Engineer: The target is a bacterial protein, the transcription regulator PadR N-terminal domain-containing protein: MNKEMLKGTIDLLILSVLKEEDNYGYQISKNITDKSDETFEIQEATLYLALKRLEKQGCIEAYWGEKTHGGKRKYYHIMDQGIKQLDGMKRDFQSLSEVVQRFM

The starting design is a 91-residue minibinder: MMTLEEKKKELRRLARKAKRIVKRYKKAGRLSPEDRKEFQEVARRALEIEADAKDEEDAWLIATIILKRFVMVMAEDNAKKKEEEEEEEEQ

Co-folded model of the target and the binder:
Amino acid sequence: MNKEMLKGTIDLLILSVLKEEDNYGYQISKNITDKSDETFEIQEATLYLALKRLEKQGCIEAYWGEKTHGGKRKYYHIMDQGIKQLDGMKRDFQSLSEVVQRFM
Amino acid sequence: MMTLEEKKKELRRLARKAKRIVKRYKKAGRLSPEDRKEFQEVARRALEIEADAKDEEDAWLIATIILKRFVMVMAEDNAKKKEEEEEEEEQ
């Protein structure tokens, strides 16, 4: 799979999950698997690289949640820039449809 | 006419077909003519269903996964086909 296409798909999925609700790494991965009916699974290392990328871009912000039995959990919140990026990806779906037609 | 839940169920079925085609492609290194035709039909159906359910986030997300996989595999396979043709011409 092309690296740039994979990164774009992963970013799309993460932002979609966080738009619904702030979440932490394991639960983000689980929600992505559930939304795709297990047709798309993300390795832990790949997920955390994507989270770091989105944070650096200002699309999400990390914060520490309340203490649990295993310590604090690192939660992520989607920022306005992340919502803008997700909306742009949705608008780009029309462009995706045009590209798809080229291979029909 | 399909309900929204029926549309999402069909998109998930198409996504499973797409995943199996991608898996075969990765294992074989090439897309068989039969899988190429089937993937084109999967993509066509996903576009049709998404257009009919465009306001629903899950339908849009599932269709996007299917279509991105389709484009990537088709582009890669076309590039491999072109390289094979060039190598044959050089022999």

What does the site look like?

Analyst: It is mostly helical. Binder helix 3 lies along hydrophobic target residues including Leu12, Phe93, Leu96, Val100 and Phe103. Helix 2 flanks it, and helix 1 meets the target loop around Asp37. All structures and outcomes here are computed predictions, untested by experiment.

Engineer: With that as the baseline, what do Gln40Arg, Arg44Ile, Lys68Thr and Arg69Lys do?

Analyst: They are predicted to diminish binding. Binder Gln40 and Arg69 originally hydrogen-bond to the backbone of target Phe103 and Thr39, respectively. Disturbing those bonds may matter, but the variant cannot be placed reliably.

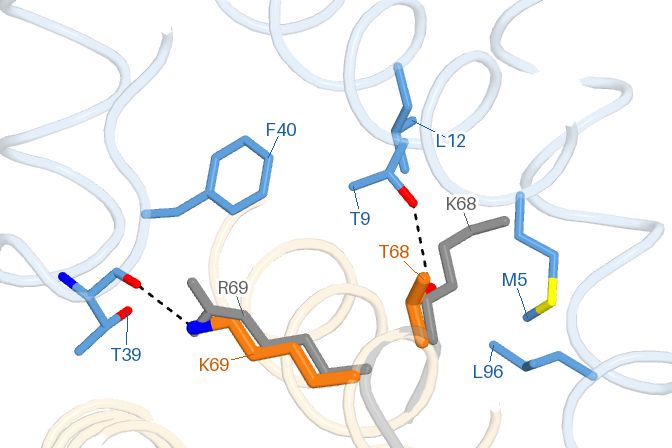
Lys68Thr and Arg69Lys near target Thr39 and Leu96, with old side chains gray, new ones orange and target residues blue. The close-ups each come from a single predicted structure, whose polar contacts are dashed; some don't hold up in repeat predictions, and the text doesn't count them.

Engineer: What about Arg12Lys, Ile62Leu, Lys68Val and Ala75Arg?

Analyst: This step is predicted to boost binding and becomes the baseline. Binder position 68 trades target Leu96 for Met5 and Phe93, nonpolar surroundings that plausibly suit valine better than charged lysine. Leu62 meets target Ser36, Arg75 reaches target Met1, and binder Met72 gains a backbone hydrogen bond to target Asn2. No substitution earns the credit alone.

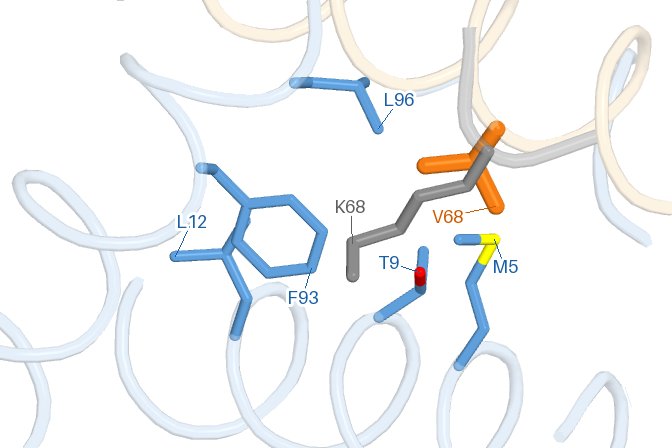
Lys68Val near target Met5, Phe93 and Leu96.

Engineer: And Ala43His, Glu57Tyr, Leu61Ile and Val71Met?

Analyst: They are predicted to diminish binding sharply, leaving no dependable pose. Tyrosine cannot keep binder Glu57's salt bridge to target Lys90, and the longer methionine may crowd target Met5, Val99 and Val100.

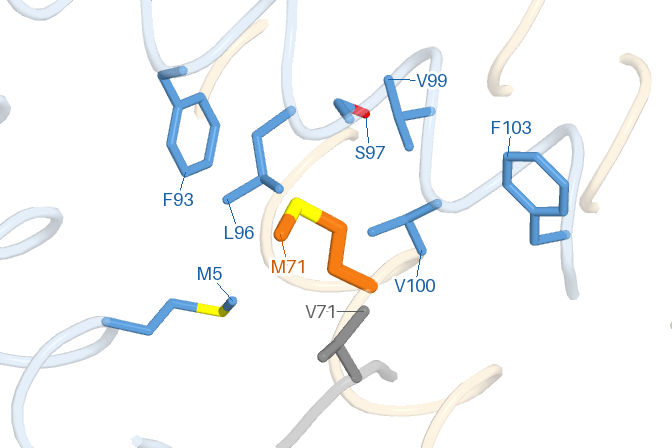
Val71Met near target Met5, Val99 and Val100.

Engineer: How do Trp60Tyr, Ile65Asn and Met72Gly fare?

Analyst: The set is predicted to diminish binding. Tyr60 gains a hydrogen bond to the target's Met89 backbone but leaves its Leu12. Polar Asn65 gives up target Leu13, and Gly72 loses target Asn2. The new bond probably cannot repay the lost packing.

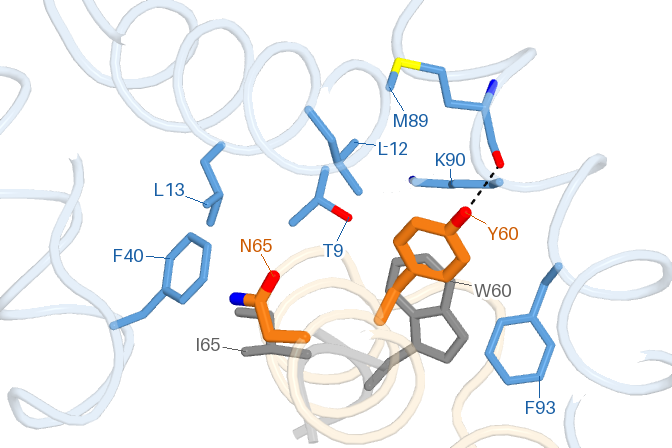
Trp60Tyr and Ile65Asn near target Leu12, Leu13 and Met89.

Engineer: What comes of Arg44Trp, Leu61Tyr, Val71Asp and Met74Trp?

Analyst: These are predicted to diminish binding greatly. The new contacts are uncertain, but Asp71 would put a charge against hydrophobic target Val99 and Val100, and the added aromatic rings may not fit.

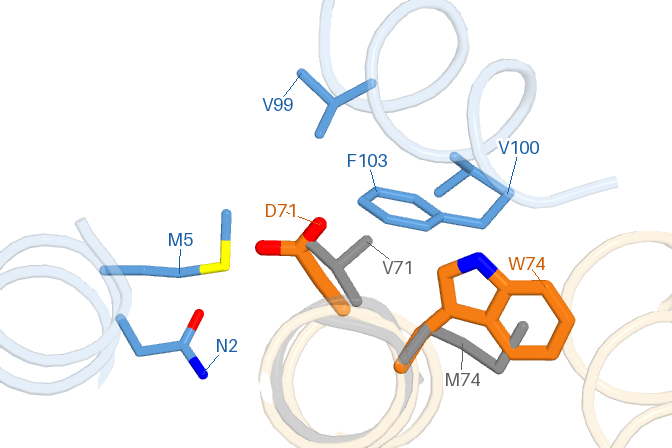
Val71Asp and Met74Trp, overlaid on the baseline pose, near target Val99, Val100 and Phe103.

Engineer: And Lys8Leu, Ala51Lys and Asn78Asp?

Analyst: Together they are predicted to boost binding, so they carry forward. Positions 8 and 51 make no lasting target contact, and 78 only grazes target Phe103 before and after. Some packing on target Leu96 and Val100 even disappears, so the contacts do not explain the gain.

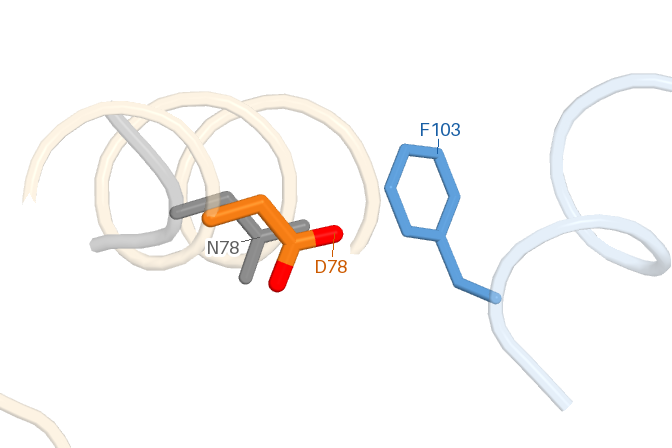
Asn78Asp beside target Phe103.

Engineer: What happens with Gln40Asp, Asp58Tyr and Leu67Val?

Analyst: This step is predicted to diminish binding severely, and no reliable pose emerges. Tyrosine removes the charge that pairs binder Asp58 with target Lys35. The shorter Asp40 and Val67 may also fail to reach target Phe103 and Val100.

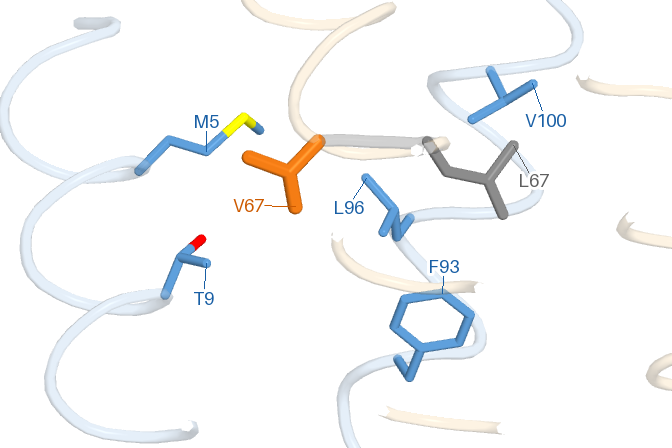
Leu67Val, overlaid on the baseline pose, near target Leu96 and Val100.

Engineer: How about Lys9Arg, Glu48Ala, Glu50Phe and Lys51Asn?

Analyst: They are predicted to boost binding and join the baseline. None of these positions has a steady partner beforehand. Now Phe50 rests against target Leu96 and Asn51 brushes target Ser97, while binder Leu47 and Leu67 regain target Val100 and Leu96. The ring plausibly extends the hydrophobic interface.

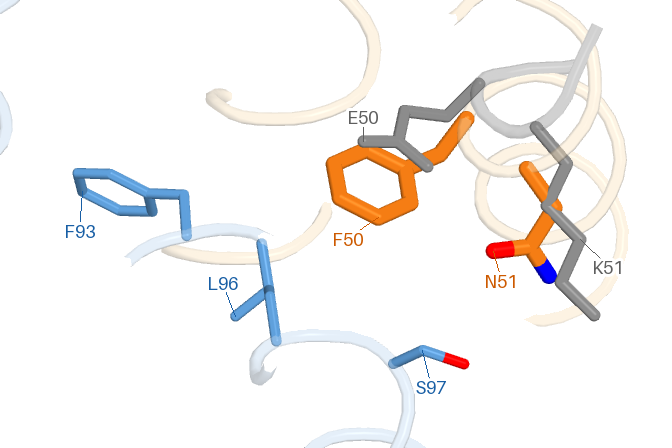
Glu50Phe and Lys51Asn near target Phe93, Leu96 and Ser97.

Engineer: And Phe50Glu, Glu57Ile and Met74Leu?

Analyst: That combination is predicted to diminish binding markedly. Position 50 swaps a ring on target Leu96 for a charge beside target Phe93. Ile57 still touches target Lys90 but cannot form a salt bridge. Either change could be costly, while Leu74 keeps the contact with target Phe103.

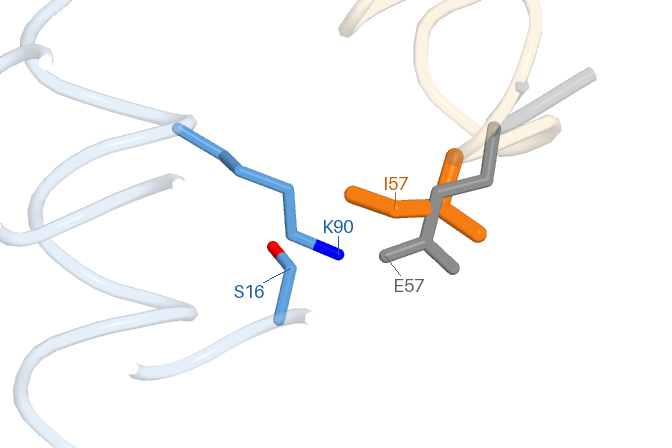
Glu57Ile near target Ser16 and Lys90.

Engineer: What do Lys12Tyr, Leu62Ala, Phe70Tyr and Glu76Asp give?

Analyst: They are predicted to diminish binding steeply. Tyr70 adds a hydrogen bond to the target's Phe103 backbone but loses its Met104, and Ala62 no longer reaches target Ser36. Binder positions 72 and 76 both lose hydrogen bonds to target Asn2, which may loosen that end of helix 3.

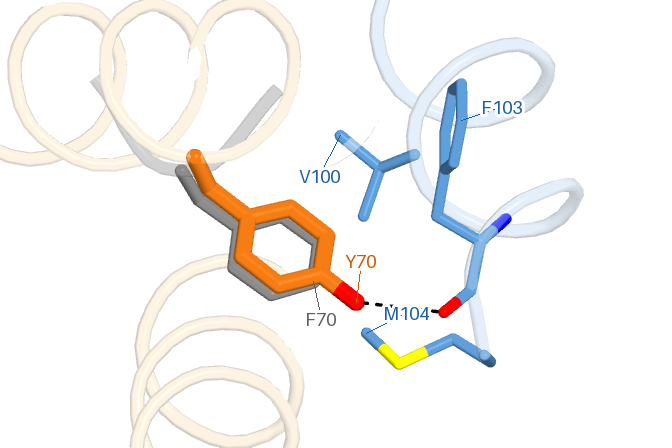
Phe70Tyr near target Val100, Phe103 and Met104.

Engineer: What about Lys12Tyr, Leu47Asn and Val68Trp?

Analyst: This set is predicted to diminish binding greatly. Trp68 moves from target Met5 and Phe93 to target Leu6, Thr9 and Phe40, and Asn47 hydrogen-bonds to target Ser97 but leaves target Val100. Binder Val71 also loses target Met5, suggesting that tryptophan's bulk displaces its neighbors.

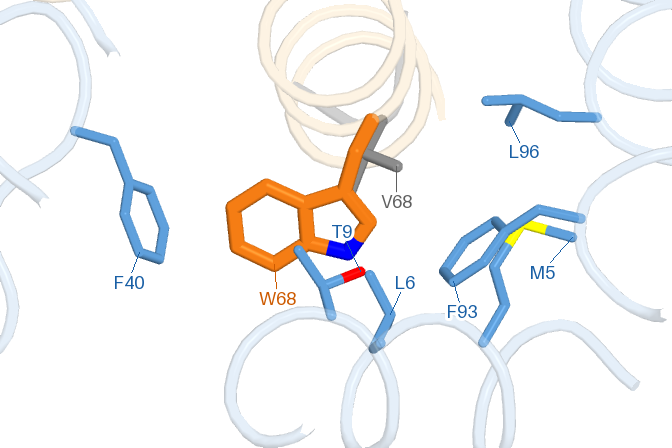
Val68Trp near target Met5, Leu6, Thr9 and Phe40.

Engineer: And Lys23Glu, Ala53Ser and Ile66Val?

Analyst: These are predicted to boost binding and are kept. None touches the target steadily, so any effect is probably indirect. Binder Ala15 now meets target Thr39, binder Arg16 forms a salt bridge with target Asp37, and binder Lys19 exchanges its salt bridge to target Glu38 for a backbone hydrogen bond. Better seating on this loop may outweigh binder Leu61 losing target Leu13 and Lys35.

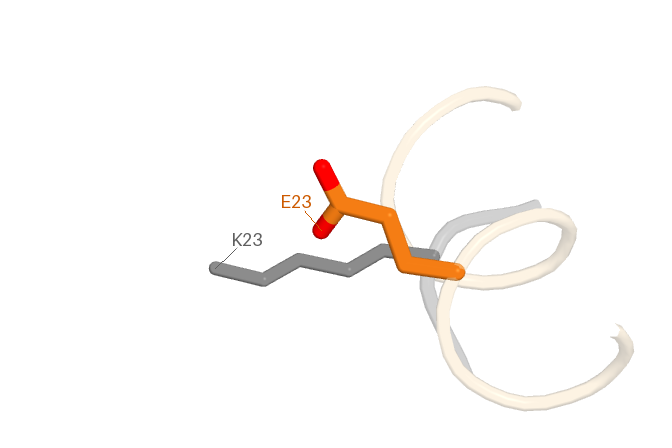
Lys23Glu, with no target residue close enough to draw.

Engineer: How do Trp60Phe, Ile65Val and Arg75Ala compare?

Analyst: They are predicted to diminish binding sharply. Each side chain shrinks and sheds a partner: position 60 loses target Leu12 and Phe93, 65 loses target Leu13, and 75 loses target Met1. Staying hydrophobic seems insufficient without the reach.

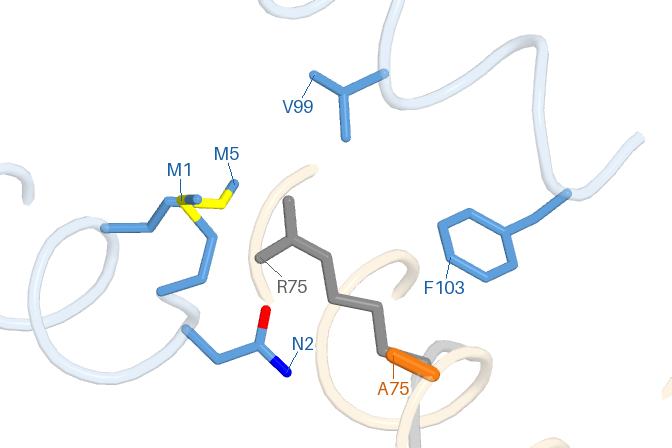
Arg75Ala near target Met1, Asn2 and Phe103.

Engineer: What of Arg20Lys, Glu83Ala and Glu90Gly?

Analyst: They are predicted to leave binding about unchanged, and the baseline stays. That fits binder positions with no stable target contact before or after.

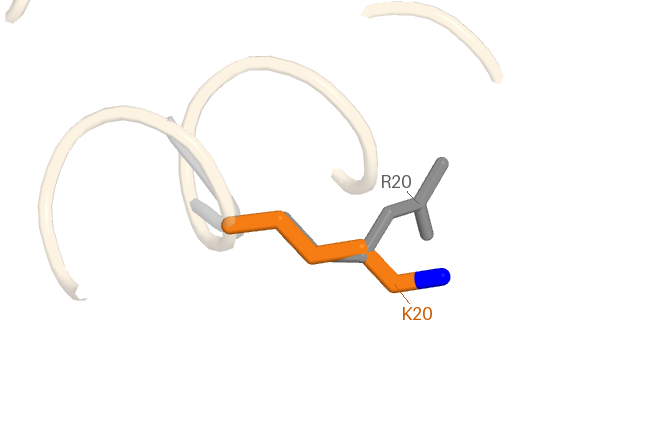
Arg20Lys, with no target residue near enough to show.

Engineer: And Leu62Ile, Arg75Ala and Asp78Asn?

Analyst: Restoring these starting residues is predicted to diminish binding heavily. Position 62 shifts from target Ser36 to Lys35, Ala75 loses target Met1, and position 78 still only skims target Phe103. As in the earlier Arg75Ala step, binder Met72 loses its bond to target Asn2, so arginine may help hold the target's N-terminus.

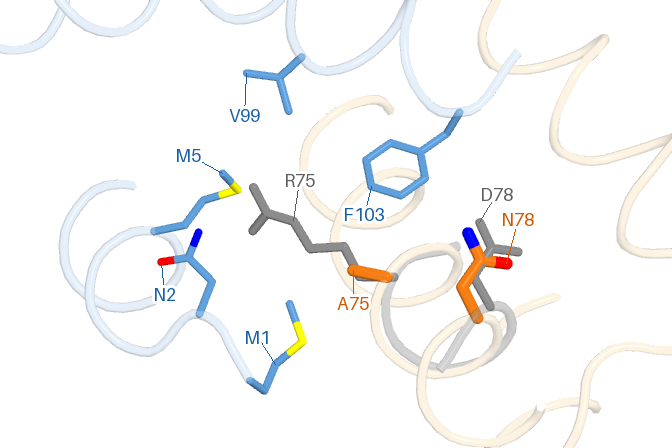
Arg75Ala and Asp78Asn near target Met1 and Phe103.

Engineer: What follows from Lys12Arg, Ile65Val and Val68Ser?

Analyst: The step is predicted to diminish binding greatly. All three positions keep their partners, and only binder Glu57's hydrogen bond to target Ser16 disappears, so the contacts explain little. Small, polar serine may be a poor match for target Met5.

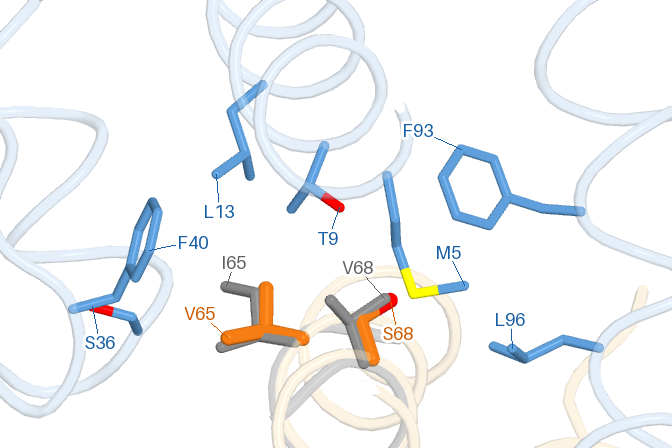
Val68Ser and Ile65Val near target Met5, Leu13 and Phe40.

Engineer: And Asn51Thr, Glu57Tyr, Val71Ile and Met72Ser?

Analyst: They are predicted to diminish binding severely. Tyr57 forfeits the hydrogen bond to target Ser16 and the salt bridge to target Lys90. Ser72 loses target Leu6 and the bond to target Asn2. Ile71 keeps valine's partners, making the other losses likelier causes.

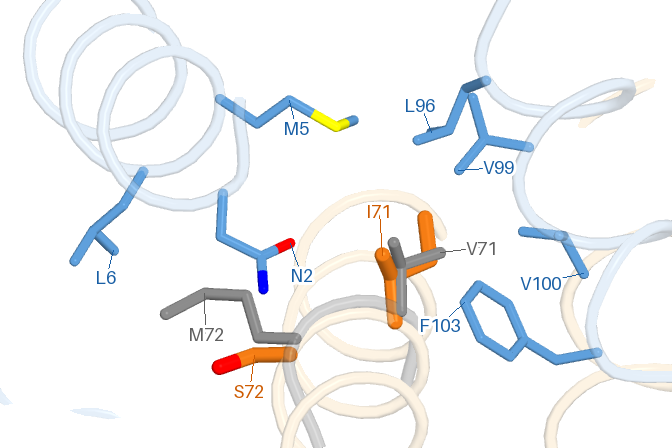
Val71Ile and Met72Ser near target Asn2, Met5, Leu6 and Val99.

Engineer: Which design comes out best?

Analyst: The baseline reached with Lys23Glu, Ala53Ser and Ile66Val. It also carries Lys8Leu, Lys9Arg, Arg12Lys, Glu48Ala, Glu50Phe, Ala51Asn, Ile62Leu, Lys68Val, Ala75Arg and Asn78Asp. Together these are predicted to boost binding far beyond the start.

Its sequence is: MMTLEEKLRELKRLARKAKRIVERYKKAGRLSPEDRKEFQEVARRALAIFNDSKDEEDAWLLATIVLVRFVMVMREDDAKKKEEEEEEEEQ

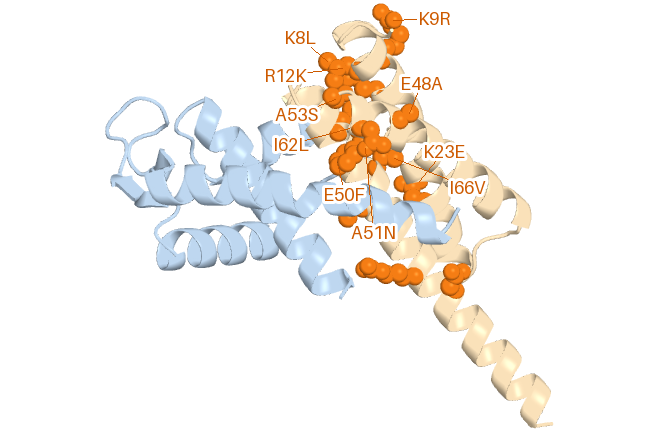
The final complex, with the target pale blue, the binder pale orange and side chains that differ from the start as orange spheres.

Engineer: So what does this target want from a binder?

Analyst: The predictions favor a closely fitted hydrophobic face on helix 3: binder Trp60 against target Leu12 and Phe93, binder Ile65 against target Leu13 and Phe40, and compact valines at 68 and 71 against target Met5. Binder Leu47, Phe50, Leu67 and Phe70 extend that face over target Leu96, Val100 and Phe103.

Around it, they favor glutamate at 57 for target Ser16 and Lys90, long side chains at 72 and 75, here methionine and arginine, for the target's N-terminus, and basic helix 1 residues beside target Asp37 and Glu38.

They disfavor polar or bulky residues at 68, charge or extra size at 71, smaller side chains at 60, 65, 72 and 75, and loss of the acid at 57. Because every step combines substitutions, each preference remains an inference.